# Mutating a nanobody against thiamine-phosphate synthase

The target is thiamine-phosphate synthase from a Fulvivirga species: MSKDDIRLCLVTDETMYKDEDHLAHIVSSAVAGGVTMVQLREKTADTKSKIRKGLLLKKVLYTSSVPLIINDDVEVALTVDAEGVHLGQSDMPVNEARKLLGKDKIIGISVESKAHAIEANSLPVDYVGLSPVFQTGTKKDIATPLHLEGVREITELSHHHAMGIGGIHLQNAAEVVRAGADGIAVVSYLMQATDVKEAARCMKEAIEKECI

The starting nanobody, numbered sequentially along its chain, is: EVQLLESGGGLVQAGDSLRLSCAASGRTDDILAMGWFRQAPGKEREFVAAIILIVDITYYADSVKGRFTISRDNAKNTVYLQMNSLKPEDTAIYYCAAHTFTRIGSVRYRGSYGYWGQGTQVTVSS

Predicted structure:
């Protein structure tokens, strides 16, 4: 995996599409616009539904070489033969996931603090997800936003490539990359875009001007 | 309940081709993937090929890539294994297997498969 793989990630949300055809259309359009990674994130779906959607997206992504990442569920990733997983701090431990997935699959882990970033430096992961970068109105949970200073601090000490996520849209994405992130992940910016392809192209262009 | 019936085995010479068939019957709506495994005398059953039925994605063991092709008949619950350029080391009992949503795991792993056929012998003489 290269840092270019995490340049622009689409993370799906089950509340932002109507059906499987709509999901496939969004993902296909996002890839056509320059998305470099797709993460299937389904918080309420049962395992059978996650497998069906994972297989659908593997077919959509087949010709583009864009990796499919499964959120949380290592067993689903194994079943659909996804390119990797993204794990939170309370999910399966990274070392266990690496044993199940092998050395060639992508593993990303959420990092919410400097302490998490320091711990991740000794873990067999391919990237860290800096979460959340900005405050969002829908995320009233416990996690304190990192802000740009947090992104800078973590990317300076992290041994892994870093992808910013949380509250990122076109107006603030360049700042996240300028602060040290190698890429960004978005949900609603793409999932709810009127023209998903054009939204992806605009975002990709904005952040690539800041990548050295 | 899923029942699997293999056919098409036999004795051939090195370099020949052979086509195996596997017909699935019973509760076939829950089948995620169908696969072929093989077992040579004194060895463990090993993965050969698989196809995920919903999306027609195929998988092959490295030892058979380029020589074997798995396919399906859309009108029937039947999968085929076309085996070309056969070698003496391909000699084995070939088993058809079905992976249903009742198990989770890679299509390459025999433990992911809950239903198995009786097997058909393929013998390749030098």
């Amino acid at each position: 995996m290269s840092k270019d793989d995490i340049r622009l990630c689409l993370v799906t949300d089950e509340t932002m599409y109507k059906d499987e055809d709509h999901l496939a259309h969004i993902v296909s359009s996002a890839v056509a616009g320059g998305v470099t990674m797709v993460q299937l994130r389904e918080k309420t779906a049962d395992t059978k539904s996650k497998i069906r959607k994972g297989l659908l997206l593997k077919k959509v992504l087949y010709t583009s070489s864009v990796p499919l990442i499964i959120n949380d569920d290592v067993e689903v990733a194994l079943t659909v033969d996804a390119e990797g997983v993204h794990l939170g701090q309370s999910d399966m431990p990274v070392n266990e996931a690496r044993k199940l997935l092998g050395k060639d699959k992508i593993i990303g882990i959420s990092v919410e603090s400097k302490a998490h970033a320091i711990e991740a430096n000794s873990l067999p992961v391919d990237y860290v997800g800096l979460s959340p970068v900005f405050q969002t109105g829908t995320k009233k949970d416990i996690a304190t936003p990192l802000h740009l200073e947090g992104v800078r601090e973590i990317t300076e000490l992290s041994h892994h490539h870093a992808m910013g996520i949380g509250g990122i849209h076109l107006q603030n994405a360049a700042e996240v990359v300028r602060a040290g992130a190698d890429g960004i992940a978005v949900v609603s910016y793409l999932m709810q875009a009127t023209d998903v392809k054009e939204a992806a192209r605009c975002m990709k262009e904005a952040i690539e001007k800041e990548c050295i | 309940e899923v029942q699997l019936l293999e056919s098409g085995g036999g004795l051939v010479q090195a370099g020949d081709s052979l086509r195996l068939s596997c017909a699935a019957s019973g509760r076939t709506d829950d089948i995620l993937a169908m696969g072929w495994f093989r077992q040579a005398p004194g060895k463990e059953r090993e993965f050969v090929a698989a196809i995920i039925l919903i999306v027609d994605i195929t998988y092959y063991a490295d030892s058979v890539k380029g020589r074997f092709t798995i396919s399906r008949d859309n009108a029937k619950n039947t999968v085929y294994l076309q085996m070309n350029s056969l070698k003496p080391e391909d000699t084995a009992i070939y088993y058809c297997a079905a992976h249903t949503f009742t198990r989770i795991g890679s299509v390459r792993y025999r433990g992911s498969y809950g239903y198995w056929g009786q097997g058909t012998q393929v013998t390749v003489s030098s």

All structures and binding changes here are computed, not measured.

## CDR2 and CDR3 along the target helices

Binder V55 rests against target L55 and K59, and binder Y59 against target D81. Is V55→G/Y59→K predicted to weaken or strengthen the starting design's grip?

Result: It greatly weakens the predicted grip, and the start remains the baseline. No reliable pose emerges. Losing valine's nonpolar surface, tyrosine's ring or both may be responsible.

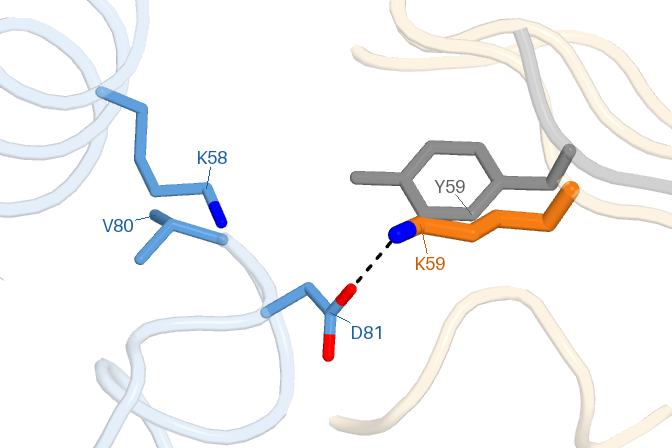
Y59→K beside target K58, V80 and D81, with the old side chain gray, the new one orange and target residues blue. Each close-up shows one of several predicted models, with close polar atoms joined by dashes; a bond that most other predictions lack is treated as absent in the text.

In CDR3, F101 touches target K48 and I51, while I104 touches target T47 and E75. What affinity change is expected for F101→W/I104→T?

Result: A predicted increase, and both mutations enter the baseline. W101 keeps the old contacts and adds target R52 and L55. T104 gives up T47 but hydrogen-bonds to E75, and binder I54 now meets target L55. A broader ring and a hydroxyl facing a carboxylate could both help.

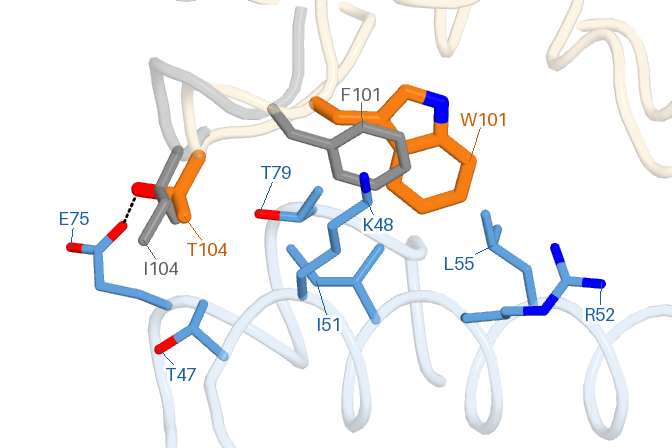
F101→W/I104→T with target T47, K48, I51, R52, L55, E75 and T79.

Binder Y59 now hydrogen-bonds to target D81 as well as lying against it, and binder R103 grazes target T79. Does Y59→R/R103→L cost any predicted binding?

Result: Yes, a great deal, so the baseline stands. The variant has no trustworthy pose. Arginine might seem a natural partner for D81, but it may poorly replace a flat ring, and R103→L could share the blame.

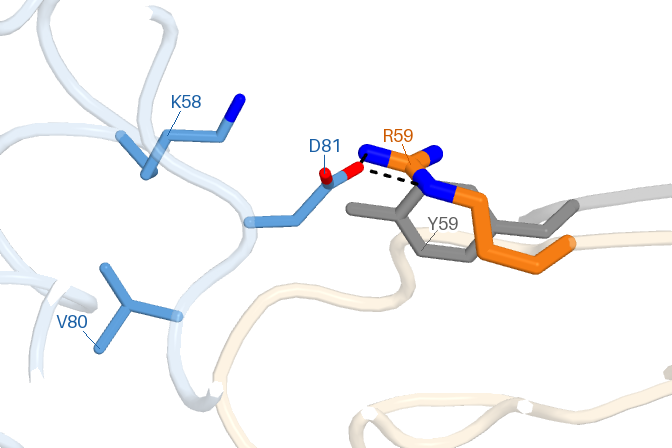
Y59→R with target K58, V80 and D81.

Binder I54 contacts target L55, and W101 spans target K48, I51, R52 and L55. Is the predicted effect of I54→E/W101→N enhancing, neutral or detrimental?

Result: Strongly detrimental in the prediction, and neither mutation is kept. The binder cannot be placed with confidence. Both replacements are polar, which probably suits the greasy surface of target I51 and L55 badly.

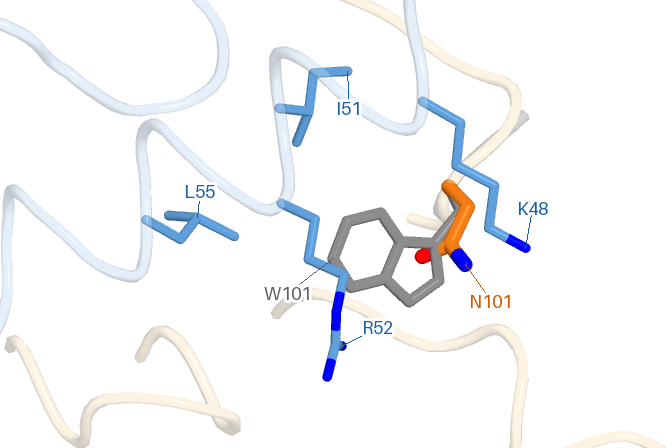
W101→N, overlaid on the earlier pose, with target K48, I51, R52 and L55.

Binder I54 still sits on target L55, with R103 at the fringe of target T79. Is a colleague right that I54→L/R103→S should bind more poorly than the baseline?

Result: No, it is predicted to bind far more strongly and becomes the baseline. L54 reaches target R52 as well as L55, while S103 makes no lasting contact. Leucine's branching may fit the helix better, or removing arginine may help near a positively charged surface; their shares are unknown.

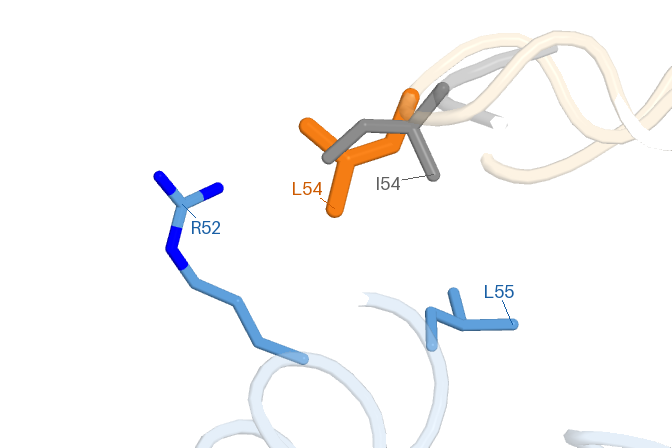
I54→L with target R52 and L55.

## CDR3 beside target E75 and T79

The backbone of binder G105 hydrogen-bonds to target T79. Should G105→M weaken or strengthen the modelled grip?

Result: It weakens the modelled grip sharply and is dropped. M105 only brushes target L78 and T79, and the backbone bond to T79 now comes from binder T104. A side chain here probably displaces a loop that glycine lets lie close.

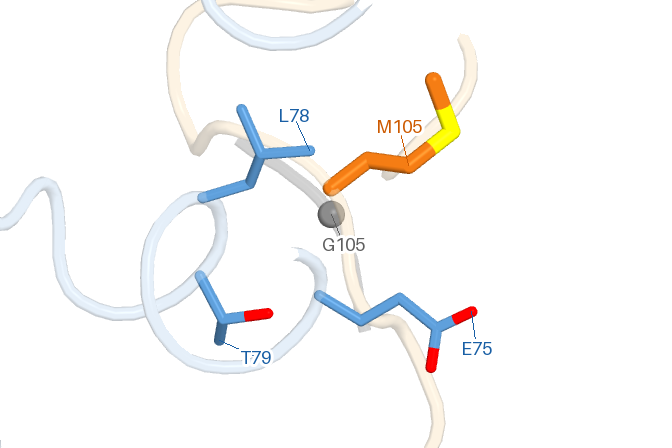
G105→M with target E75, L78 and T79.

Binder H99 scarcely reaches target T79, while T104 touches and hydrogen-bonds to target E75. What is the expected affinity change for H99→R/T104→V?

Result: None to speak of is predicted, so the baseline is retained. R99 stays peripheral, and V104 touches E75 without the hydrogen bond. Valine resembles threonine in shape, suggesting that the bond is dispensable, unless R99 offsets its loss.

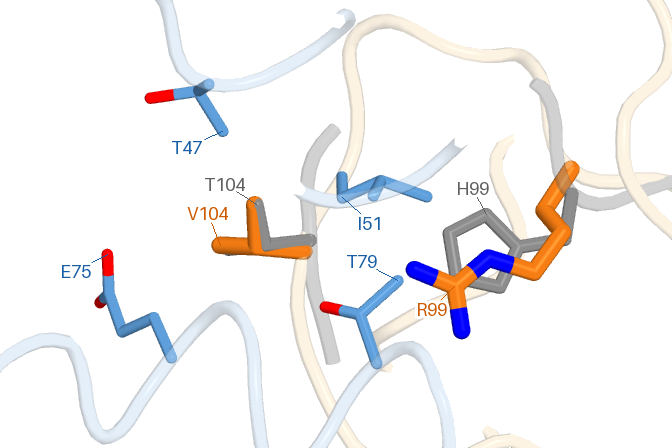
H99→R/T104→V with target T47, I51, E75 and T79.

## The three loops around target I51 and T79

In CDR1, L32 lightly touches target I51, L55 and T79; in CDR2, Y59 lies against target D81. Does L32→I/Y59→M carry a predicted cost in binding?

Result: Yes, a large predicted loss, and the pair is discarded. I32 grazes only I51 and T79, M59 still meets D81, and binder L54 loses target R52. Altered branching or the missing ring may shift the binder, though these modest contact changes hardly explain so large a drop.

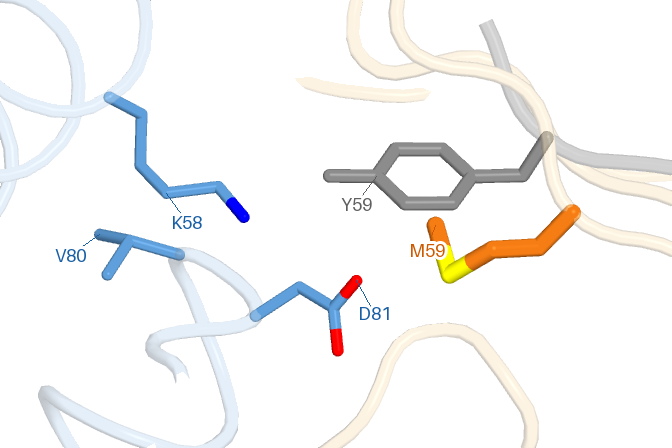
Y59→M with target K58, V80 and D81.

Binder L32 skims that same patch, and binder I52 presses on target L55. How would you classify the predicted effect of L32→F/I52→L: enhancing, neutral or detrimental?

Result: Severely detrimental as modelled, leaving the baseline unchanged. No dependable pose is found. Both residues remain hydrophobic, so shape is the likelier problem, at either position or both.

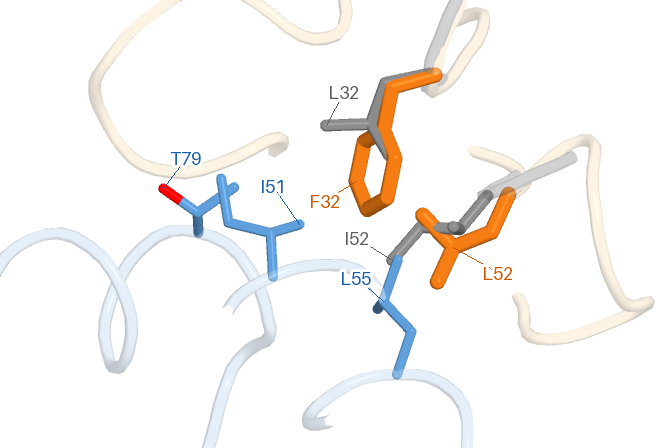
L32→F/I52→L, overlaid on the earlier pose, with target I51, L55 and T79.

Binder W101 covers target K48, I51 and R52. Is it true that reverting it, W101→F, gives poorer predicted binding than the baseline?

Result: Yes, predicted binding falls, and tryptophan stays. F101 touches the same residues, binder D30 gains a salt bridge to target K48, and Y59 regains its hydrogen bond to D81. These contacts do not explain the loss, but the larger ring may cover the patch more fully. This single mutation supports a contribution from W101 to the earlier gain.

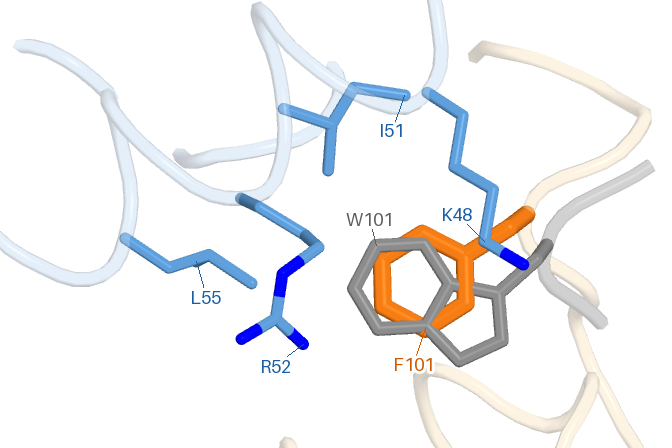
W101→F with target K48, I51, R52 and L55.

Binder G105 holds its backbone hydrogen bond to target T79. Would G105→L loosen or tighten the computed grip?

Result: It loosens the computed grip greatly, so glycine remains. No convincing pose results. As with methionine, there seems to be too little room, or the loop may need glycine's backbone freedom.

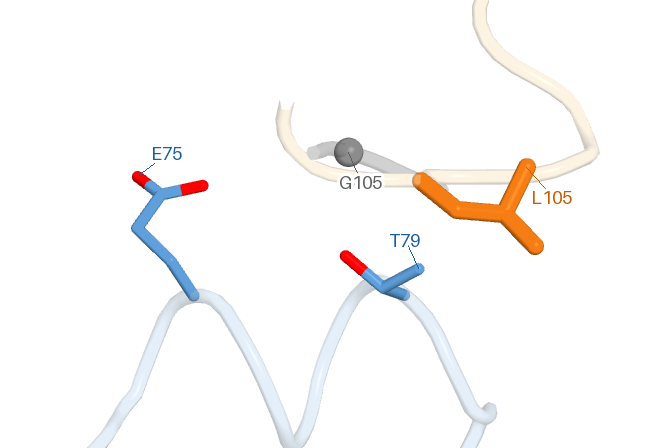
G105→L, overlaid on the earlier pose, with target E75 and T79.

## CDR2 and CDR1 around target L55

Binder I52 leans on target L55. What change in affinity is expected from I52→V?

Result: A predicted increase, and V52 joins the baseline. It still touches L55, so the contacts offer no clear explanation. Valine keeps isoleucine's branch near the backbone with one carbon fewer, perhaps letting the loop settle more snugly.

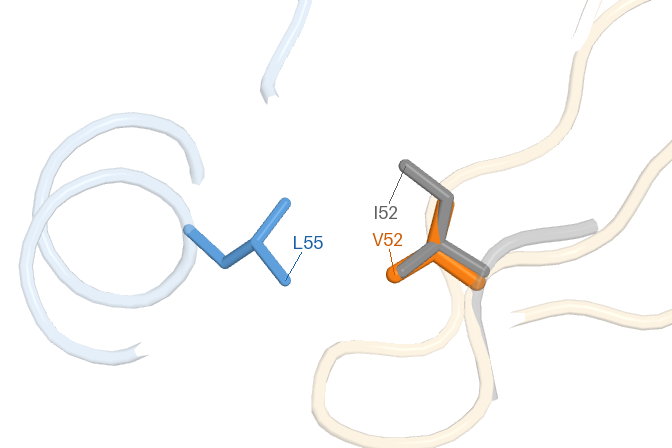
I52→V with target L55.

Binder L54 now nestles against target R52, L55 and L56. Is L54→W predicted to cost any binding?

Result: Yes, predicted binding drops steeply, and leucine is kept. W54 touches the same residues, so the loss is not one of partners. The rigid ring may be too bulky for a spot that suits a medium aliphatic side chain.

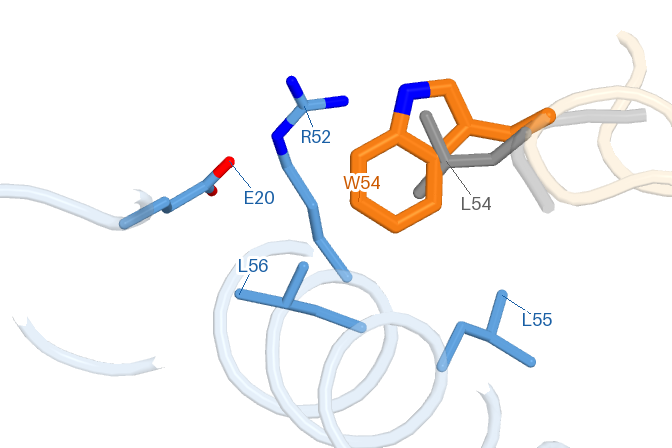
L54→W with target E20, R52, L55 and L56.

Binder I57 lies along target K58, and Y59 against target D81. Is I57→A/Y59→L expected to be enhancing, neutral or detrimental?

Result: Highly detrimental by prediction, and the baseline holds. The pose becomes uncertain. Alanine probably covers less of lysine's hydrocarbon stem, and leucine lacks tyrosine's ring and hydroxyl; either could matter.

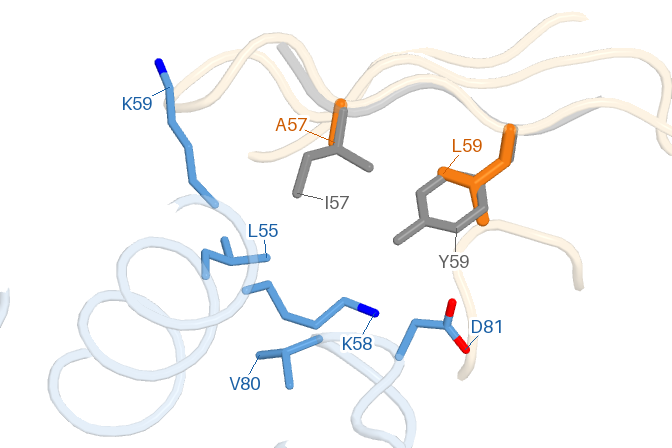
I57→A/Y59→L, overlaid on the earlier pose, with target L55, K58, K59, V80 and D81.

Binder L32 now sits firmly against target I51. A colleague expects L32→Y to bind more poorly than the baseline; do the predictions agree?

Result: Yes, predicted binding is far poorer, and leucine stays. No credible pose is obtained. Together with the phenylalanine variant, this suggests that an aromatic ring crowds the position.

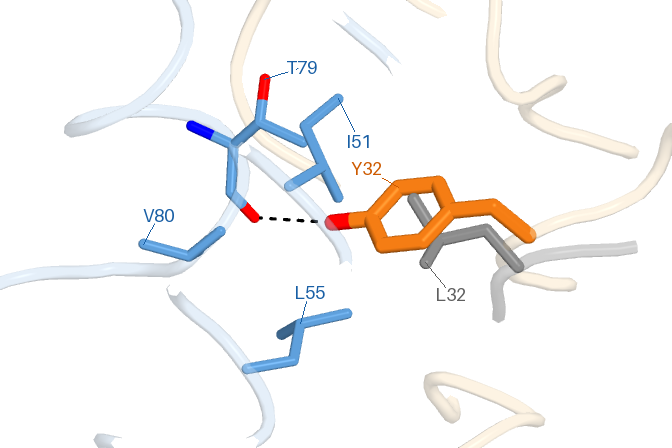
L32→Y with target I51, L55, T79 and V80.

## The interface as a whole

The best design carries I52→V/I54→L/F101→W/R103→S/I104→T. It is predicted to bind far better than the start, with a confidently modelled interface.

Its sequence is: EVQLLESGGGLVQAGDSLRLSCAASGRTDDILAMGWFRQAPGKEREFVAAIVLLVDITYYADSVKGRFTISRDNAKNTVYLQMNSLKPEDTAIYYCAAHTWTSTGSVRYRGSYGYWGQGTQVTVSS

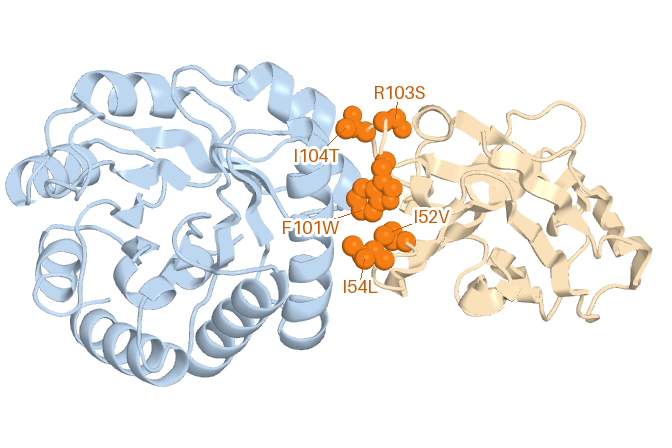
The final complex, target pale blue and binder pale orange, with side chains that differ from the start as orange spheres.

The predictions favor closely fitted nonpolar side chains along the target helix running from K48 to K59. Binder V52, L54 and V55 gather around target L55, with L32 on I51 and I57 on K58. Tryptophan is preferred to phenylalanine at binder position 101, over target K48, I51 and R52.

Near target E75, binder position 104 appears to accept threonine or valine, while glycine at 105 supplies a backbone bond to target T79. Tyrosine at binder position 59, against target D81, is the safest choice: every variant replacing it fared much worse, although each carried another mutation.

The predictions argue against aromatic rings at binder positions 32 and 54 and bulky side chains at 105. Less certainly, since these changes came in pairs, they also discourage trimming 55 or 57 and making 54 or 101 polar.